The starting design is an 84-residue minibinder that lays one edge strand, a helix and a hairpin loop against its target, a 2'-5' RNA ligase family protein from an unclassified Pedobacter.

Target: MSVPLILTLILEEEPSAYFTSLRDEYFPVEKNFLKAHLTLFHHLPDIKIIDEDLSNYTLEQNTFMLETSGLMFLGMGFAVKMQSAELENLHASLQKKWWMYLTNQDRQKLRPHITIQNKVSPEQARVCMNEFLDRFEDRKVPSTGLALWEYLGGPWKLKKEYPWKDWK

Starting design: DEEEEELLDRLAEILRRMIREGASVEEIMAAVNKAINDAMDGRDGEDLDEMEERLREIFSALGFEVLWIYNDHDNIYIEFEPKR

The two are predicted to dock like this:
């Protein structure tokens, strides 16, 4: 049985490291298996059309910026919201092409975000999110490509990266 | 799918009780989201898809509209609001 695939946006190294350091601070250490990531699709089949569409899209895409746009409560954690018209267009385009393969979750409108904390009580998440508001800073975050991962029940395994045209 | 029916019944009970007690929407969301995460810990997003229509029906019958259902393999979050 093939495992489901996850598609993420690749962020430039410095902001990626910054958000990962926030996860190391807020995410329970025994459950924190991942670096910071911005997920576009959570459950894709491992089929050729996915790879082909990603390769074709990224051959002509250049770097675009995202901006932080506040915090987002996730019930048992919180995230930093991200905003980008180009990302919304990218997601909508792939979502339309892949509609028949998508779960209902992946058929919703994208709410771009980077999860900082999960797996804590809702009360603790609210307290931590309110505390983080004092530290929250607006940032511009360059994207550098797309990454495809295998979901293995905890840690994700990198399957392939698709850098933008202007990134090696 | 006795586990799914048990979860759905529990969520409906939480909603009915907390509505009757006059709890805020925020309190209801916290209780619902804790209950679903406890029940679904480690489950695949496909399991949630199978339940989604029934979840929406239960919430709707109790006066809520589901706005967003989220599963990032680490956590589940259901965002909902009272029907107008």
């Amino acid at each position: 049985m093939s495992v489901p695939l996850i598609l993420t946006l690749i962020l430039e190294e410095e902001p990626s490291a910054y958000f990962t350091s926030l996860r190391d601070e807020y995410f329970p250490v025994e459950k924190n298996f991942l670096k910071a990531h911005l997920t576009l699709f959570h459950h894709l089949p491992d089929i050729k059309i996915i790879d082909e569409d990603l390769s074709n899209y990224t051959l002509e895409q250049n770097t675009f910026m995202l901006e932080t746009s506040g915090l987002m409560f996730l019930g048992m954690g919180f995230a930093v919201k991200m905003q980008s018209a180009e990302l919304e267009n990218l997601h909508a385009s792939l979502q339309k092409k892949w509609w028949m393969y998508l779960t209902n979750q992946d058929r919703q409108k994208l709410r771009p975000h980077i999860t900082i904390q999960n797996k804590v009580s809702p009360e603790q998440a609210r307290v931590c999110m309110n505390e983080f508001l004092d530290r929250f800073e607006d940032r511009k975050v360059p994207s550098t490509g797309l990454a495809l991962w295998e979901y293995l029940g905890g840690p994700w395994k990198l399957k392939k990266e698709y850098p933008w045209k202007d990134w090696k | 799918d006795e586990e799914e029916e048990e979860l759905l019944d529990r969520l409906a009970e939480i909603l009915r009780r907390m509505i009757r007690e006059g709890a805020s929407v925020e309190e209801i969301m916290a209780a619902v989201n804790k209950a679903i995460n406890d029940a679904m810990d480690g489950r695949d997003g496909e399991d949630l898809d199978e339940m989604e229509e029934r979840l929406r029906e239960i919430f709707s019958a109790l006066g809520f509209e589901v706005l967003w259902i989220y599963n990032d393999h680490d956590n589940i979050y259901i965002e909902f609001e009272p029907k107008r």

The binder's first strand makes backbone hydrogen bonds to target Q105 and Q108, while its aromatic side chains lean on target M72, L74, R111 and H113. The third helix covers target H43, T103 and N104, and the hairpin loop reaches target I6 and Y151. All structures and binding effects here, however believable, are computed rather than measured.

The first mutant, G45I/E46L, alters the third helix, where G45 has no steady partner and E46 rests on target H43. Predicted binding improves on the starting design. Both new side chains touch that histidine, suggesting that its ring favors nonpolar cover. The pair is kept, and this mutant becomes the incumbent, the best design so far and the base for further substitutions.

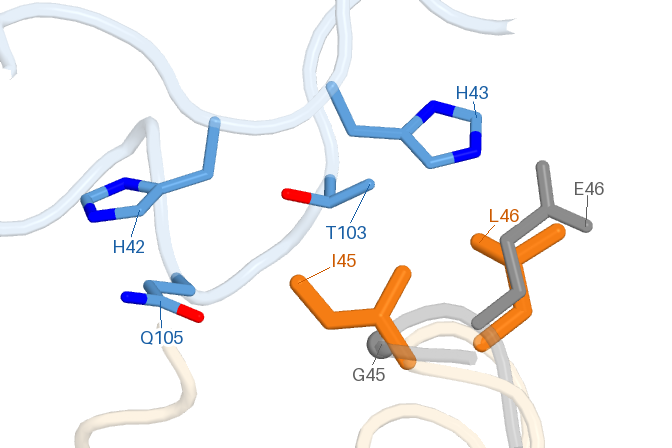
G45I/E46L beside target H42, H43, T103 and Q105, with old side chains gray, new ones orange and target residues blue. Throughout, dashed lines are the polar contacts of just the one model drawn; a bond that most other predictions lack is treated as absent in the text.

W68Y/H73F changes two rings. Strand residue W68 touches target M72, Q108 and R111; loop residue H73 touches target I6 and Y151 and hydrogen-bonds to the target's H42 backbone. Modelled binding gets much worse. No reliable pose emerges, so contacts cannot show which substitution is responsible.

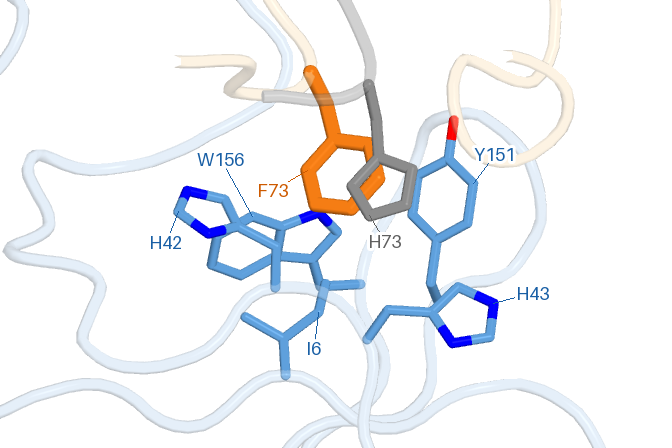
H73F with target I6, H42, Y151 and W156.

I69L/N71A replaces strand residues whose backbones bond to target Q108 and Q105. Relative to the incumbent, it is expected to bind worse. Both bonds survive, but binder H73 trades its bond to target H42 for one to W156, and the helix loses contacts. These side chains may help position their neighbors.

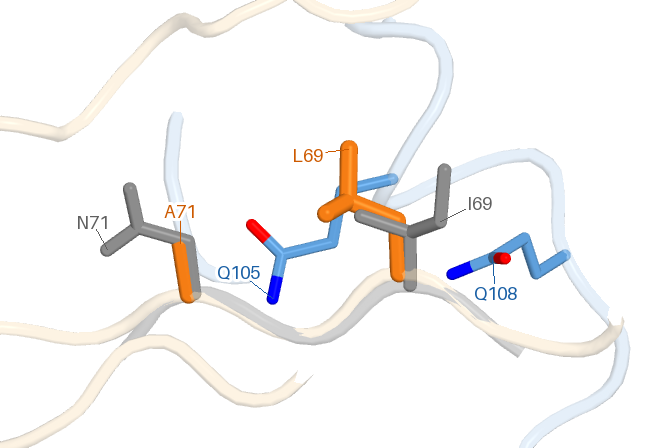
I69L/N71A with target Q105 and Q108.

In L46H/D49N, the original leucine touches target H43, while the aspartate lies against target T103 and N104, bonding to the latter's backbone. The prediction is a regression. N49 preserves those contacts, but H46 leaves target H43. Lost nonpolar cover, lost charge or both could be responsible.

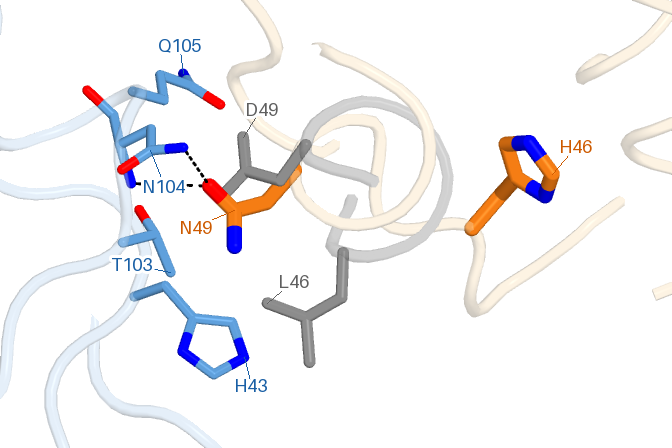
L46H/D49N with target H43, T103, N104 and Q105.

E52H replaces a third-helix glutamate that touches and hydrogen-bonds to target N104. Computed binding gets much better. H52 gives up the bond but lies against target N104 and Q105, while binder D49 gains a backbone bond to target N104 and binder R56 bonds to target Q108. A compact ring apparently seats this helix better against the amides. E52H joins the incumbent.

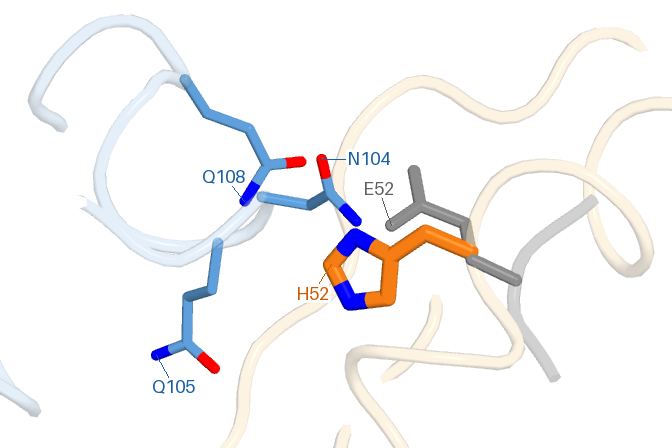
E52H with target N104, Q105 and Q108.

D49H/E79D alters the aspartate, now bonded to target N104 and Q105, and a second-strand glutamate paired with target R111. It is predicted to bind far worse than the incumbent. D79 retains the salt bridge, whereas H49 keeps only its backbone bond to target N104, making the disrupted helix network the likelier cause.

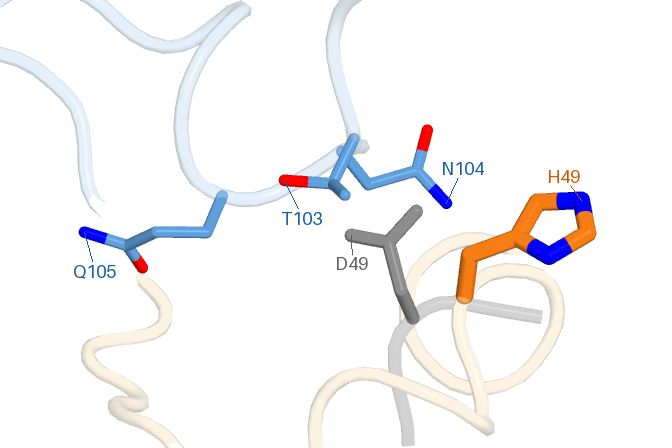
D49H with target T103, N104 and Q105.

E26R/Y77K replaces a second-helix glutamate that grazes target R126 and a second-strand tyrosine lying across target F73, L74 and G75. The modelled result is a step back. R26 sits near the like charge of target R126; K77 bonds to the target's F73 backbone but covers only L74. Repulsion and reduced packing may both contribute.

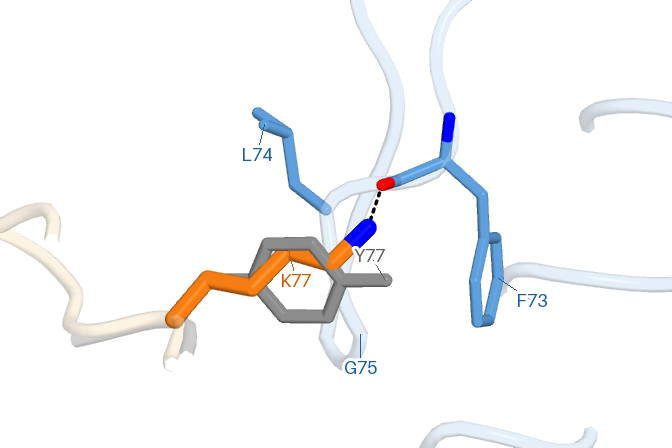
Y77K with target F73, L74 and G75.

In I45L/I69N, the first isoleucine touches target H43 and the second bonds through its backbone to target Q108. Predicted binding falls sharply. N69 keeps that bond, but L45 has no steady contact, and binder H52 and R56 release target Q105 and Q108. Isoleucine's branched shape may support the fit at either position.

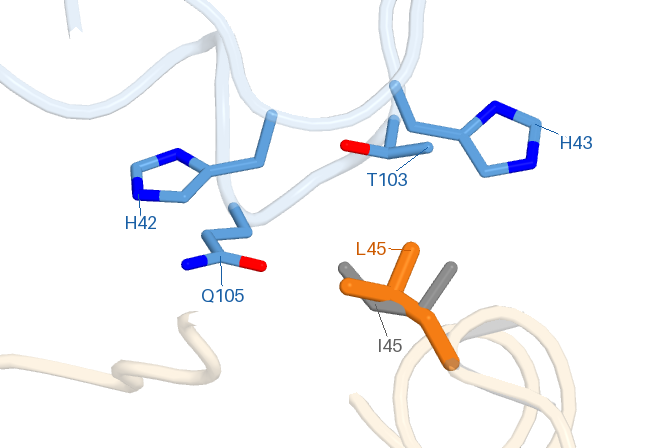
I45L with target H42, H43, T103 and Q105.

N71V/H73W changes the strand residue bonded to target Q105 and the loop histidine beside target I6, H42 and Y151. Against the incumbent, expected binding is much weaker. V71 keeps the backbone bond; W73 packs more widely, reaching target W156, but loses the bond to target H42. Tryptophan's bulk or the missing asparagine may outweigh the added surface.

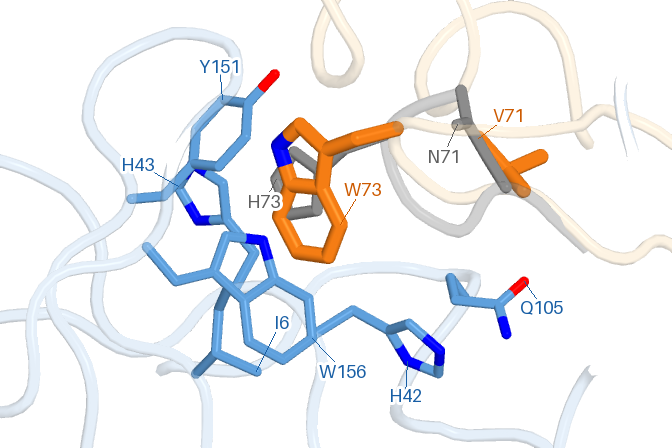
N71V/H73W with target I6, H42, Q105, Y151 and W156.

D49Y/L67S replaces the aspartate bonded to target N104 and Q105, and a first-strand leucine whose backbone bonds to target R111. A large regression is predicted. S67 retains its bond, while Y49 touches target H43, T103 and Q105 without hydrogen bonding. Bulk seems a poor exchange for aspartate's polar fit.

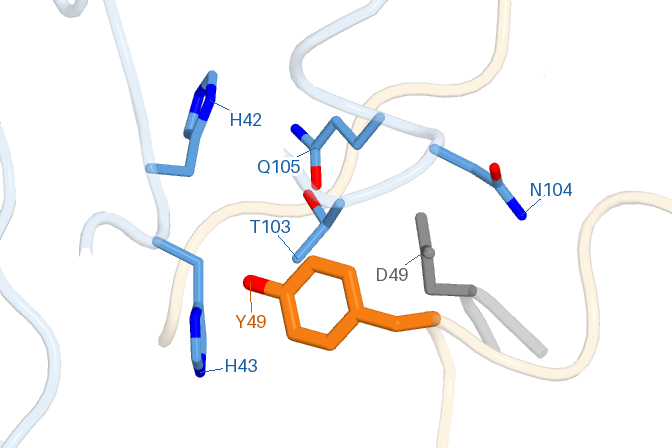
D49Y with target H43, T103, N104 and Q105.

W68Y/Y70D changes both first-strand aromatics: W68 spans target M72, L74, R111 and H113, and Y70 touches target L74 and bonds to H113. Computed binding gets far worse. Y68 touches only target Q108 and R111, while D70 bonds to target H42, Q105 and H113. Those bonds probably cannot repay lost aromatic packing and the cost of desolvating a carboxylate.

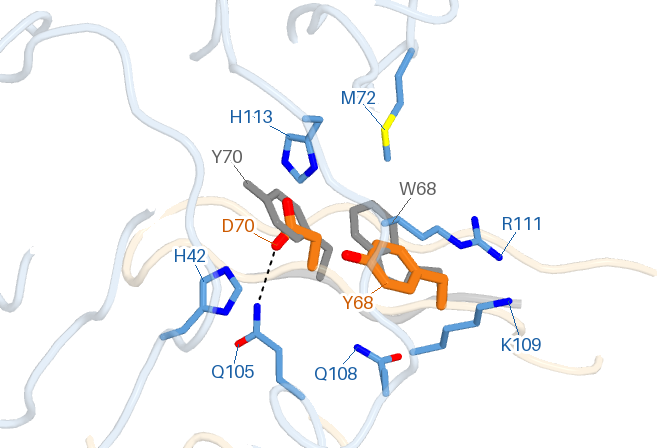
W68Y/Y70D with target H42, M72, Q105, Q108, R111 and H113.

W68Y/E79Q pairs the same tryptophan substitution with neutralizing the salt-bridge partner of target R111. Relative to the incumbent, it is predicted to bind worse. The pose shifts: Q79 moves to target M72 and the F73 backbone, and Y68 again misses target M72, L74 and H113. Both original residues plausibly hold the sheet in place.

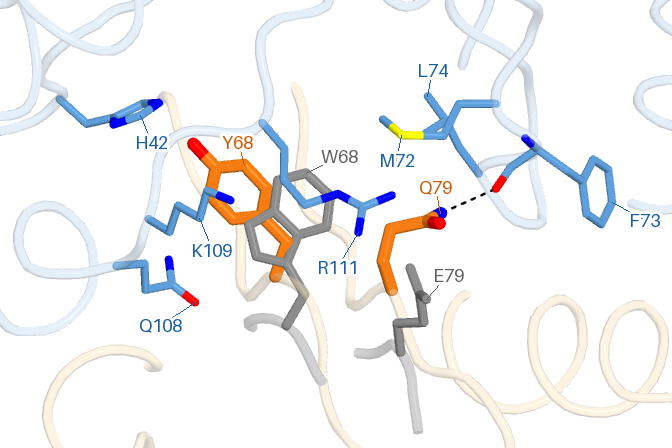
W68Y/E79Q with target M72, F73, L74, Q108 and R111.

N75S shortens a second-strand asparagine that hydrogen-bonds to target N118 and the target's L74 backbone. Modelled binding regresses. S75 bonds to target T115 instead, and binder W68 and Y70 lose touch with target L74. Serine appears too short to bridge the original partners.

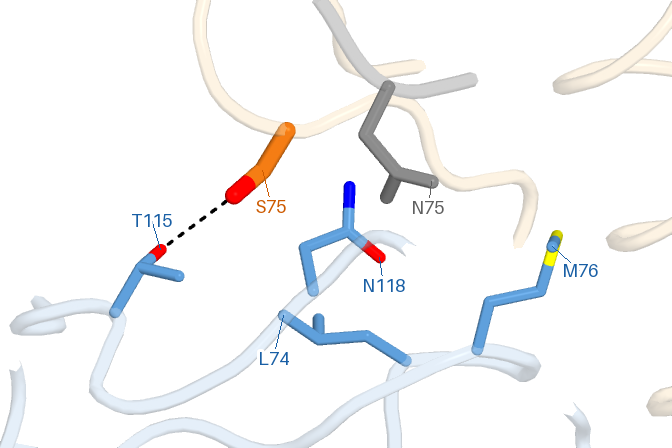
N75S with target L74, M76, T115 and N118.

H52K/R56Q replaces the histidine against target N104 and Q105 and the arginine bonded to target Q108. Expected binding drops steeply. K52 touches only target N104, and Q56 finds no steady partner. The strand aromatics also leave target L74, suggesting that helix and strand contacts depend on each other.

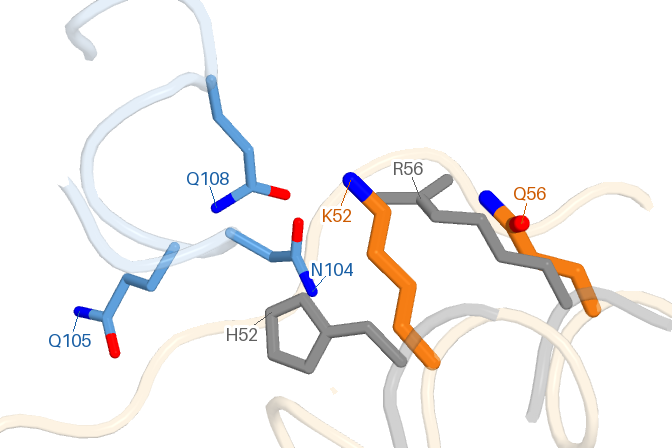
H52K/R56Q with target N104, Q105 and Q108.

L46F/N71M enlarges the leucine on target H43 and the asparagine whose backbone bonds to target Q105. Compared with the incumbent, it is computed to bind far worse. M71 keeps the bond and F46 spreads over target H42, H43 and Q105, but binder I45 loses target H43 and binder D49 loses its bond to target Q105. Crowding is a possible explanation.

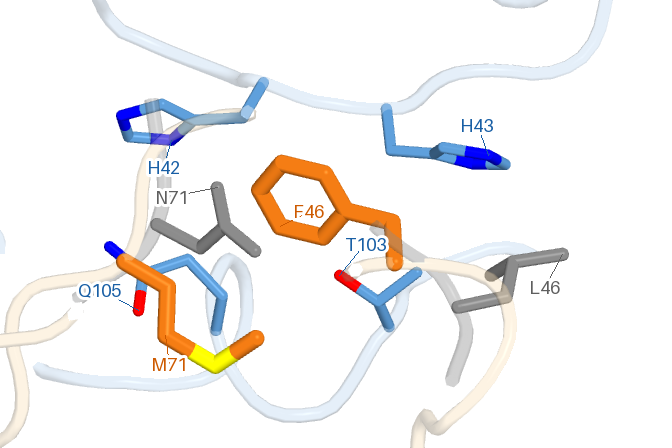
L46F/N71M with target H42, H43, T103 and Q105.

E26L/Y70R changes the glutamate skimming target R126 and the tyrosine against target L74 and H113. The prediction is a large setback. L26 stays peripheral; R70 touches target L74 and bonds to target H113 and T115, while binder W68 and N75 lose target L74. A flexible cation may suit this site less than a ring.

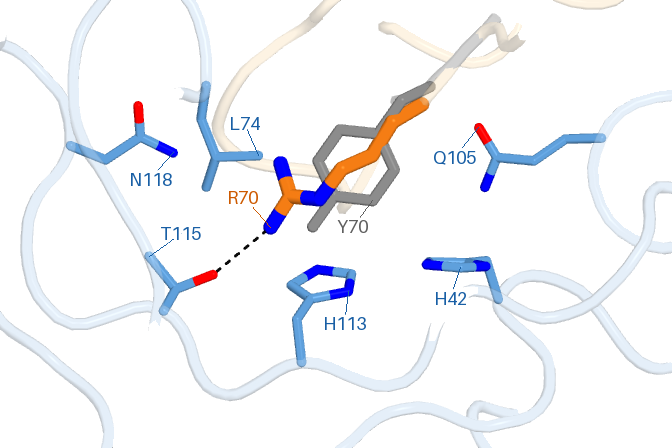
Y70R with target H42, L74, H113 and T115.

H73F/D74G alters the hairpin loop, where H73 touches target I6 and Y151 and bonds to the target's H42 backbone, and D74 touches target K119 and bonds to it through its backbone. Predicted binding gets better. Binder F73 nestles among target I6, H42, Y151 and W156, G74 has no steady contact, and binder Y70 gains a bond to target H42. Glycine may let the turn settle the phenyl ring into this largely aromatic pocket. Both substitutions are kept.

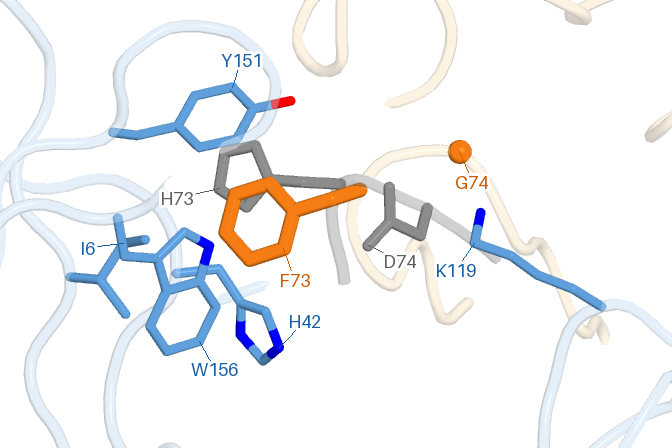
H73F/D74G with target I6, H42, K119, Y151 and W156.

The best design overall carries G45I/E46L/E52H/H73F/D74G and is predicted to bind far better than the start.

Final design: DEEEEELLDRLAEILRRMIREGASVEEIMAAVNKAINDAMDGRDILDLDEMHERLREIFSALGFEVLWIYNDFGNIYIEFEPKR

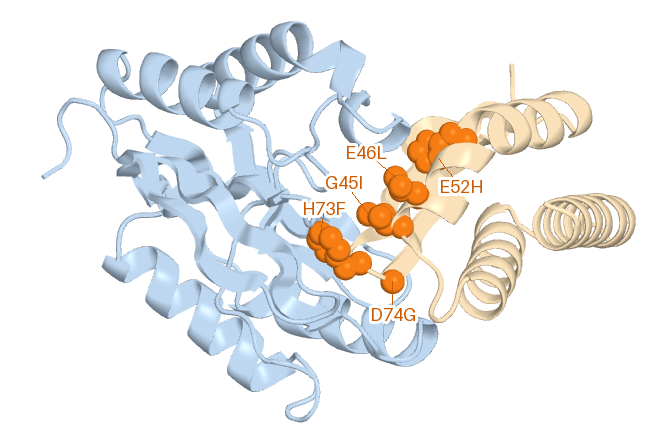
The final complex, with the target pale blue, the binder pale orange and side chains that differ from the start as orange spheres.

Along the binder's third helix, the predictions favor aliphatic I45 and L46 over target H43, a small hydrogen-bonding D49 at target N104 and Q105, the H52 ring against those same amides, and R56 reaching target Q108. Of the gains, only that from H52 is traced to a single substitution.

On the sheet, they favor broad aromatics at 68, 70 and 77 around target L74, an asparagine at 75 to reach target N118, and an acid at 79 opposite target R111. Binder I69 and N71 seem worth retaining, although their bonds to the target use the backbone. In the loop, they favor phenylalanine at 73 together with glycine at 74; the same phenylalanine fares badly alongside W68Y.

They disfavor shortening binder N75 and, on the less certain evidence of paired substitutions, shrinking W68, putting charge at 70 or 77, and placing rings at 46 or 49. Added contacts at one position tend not to pay when they cost established ones nearby.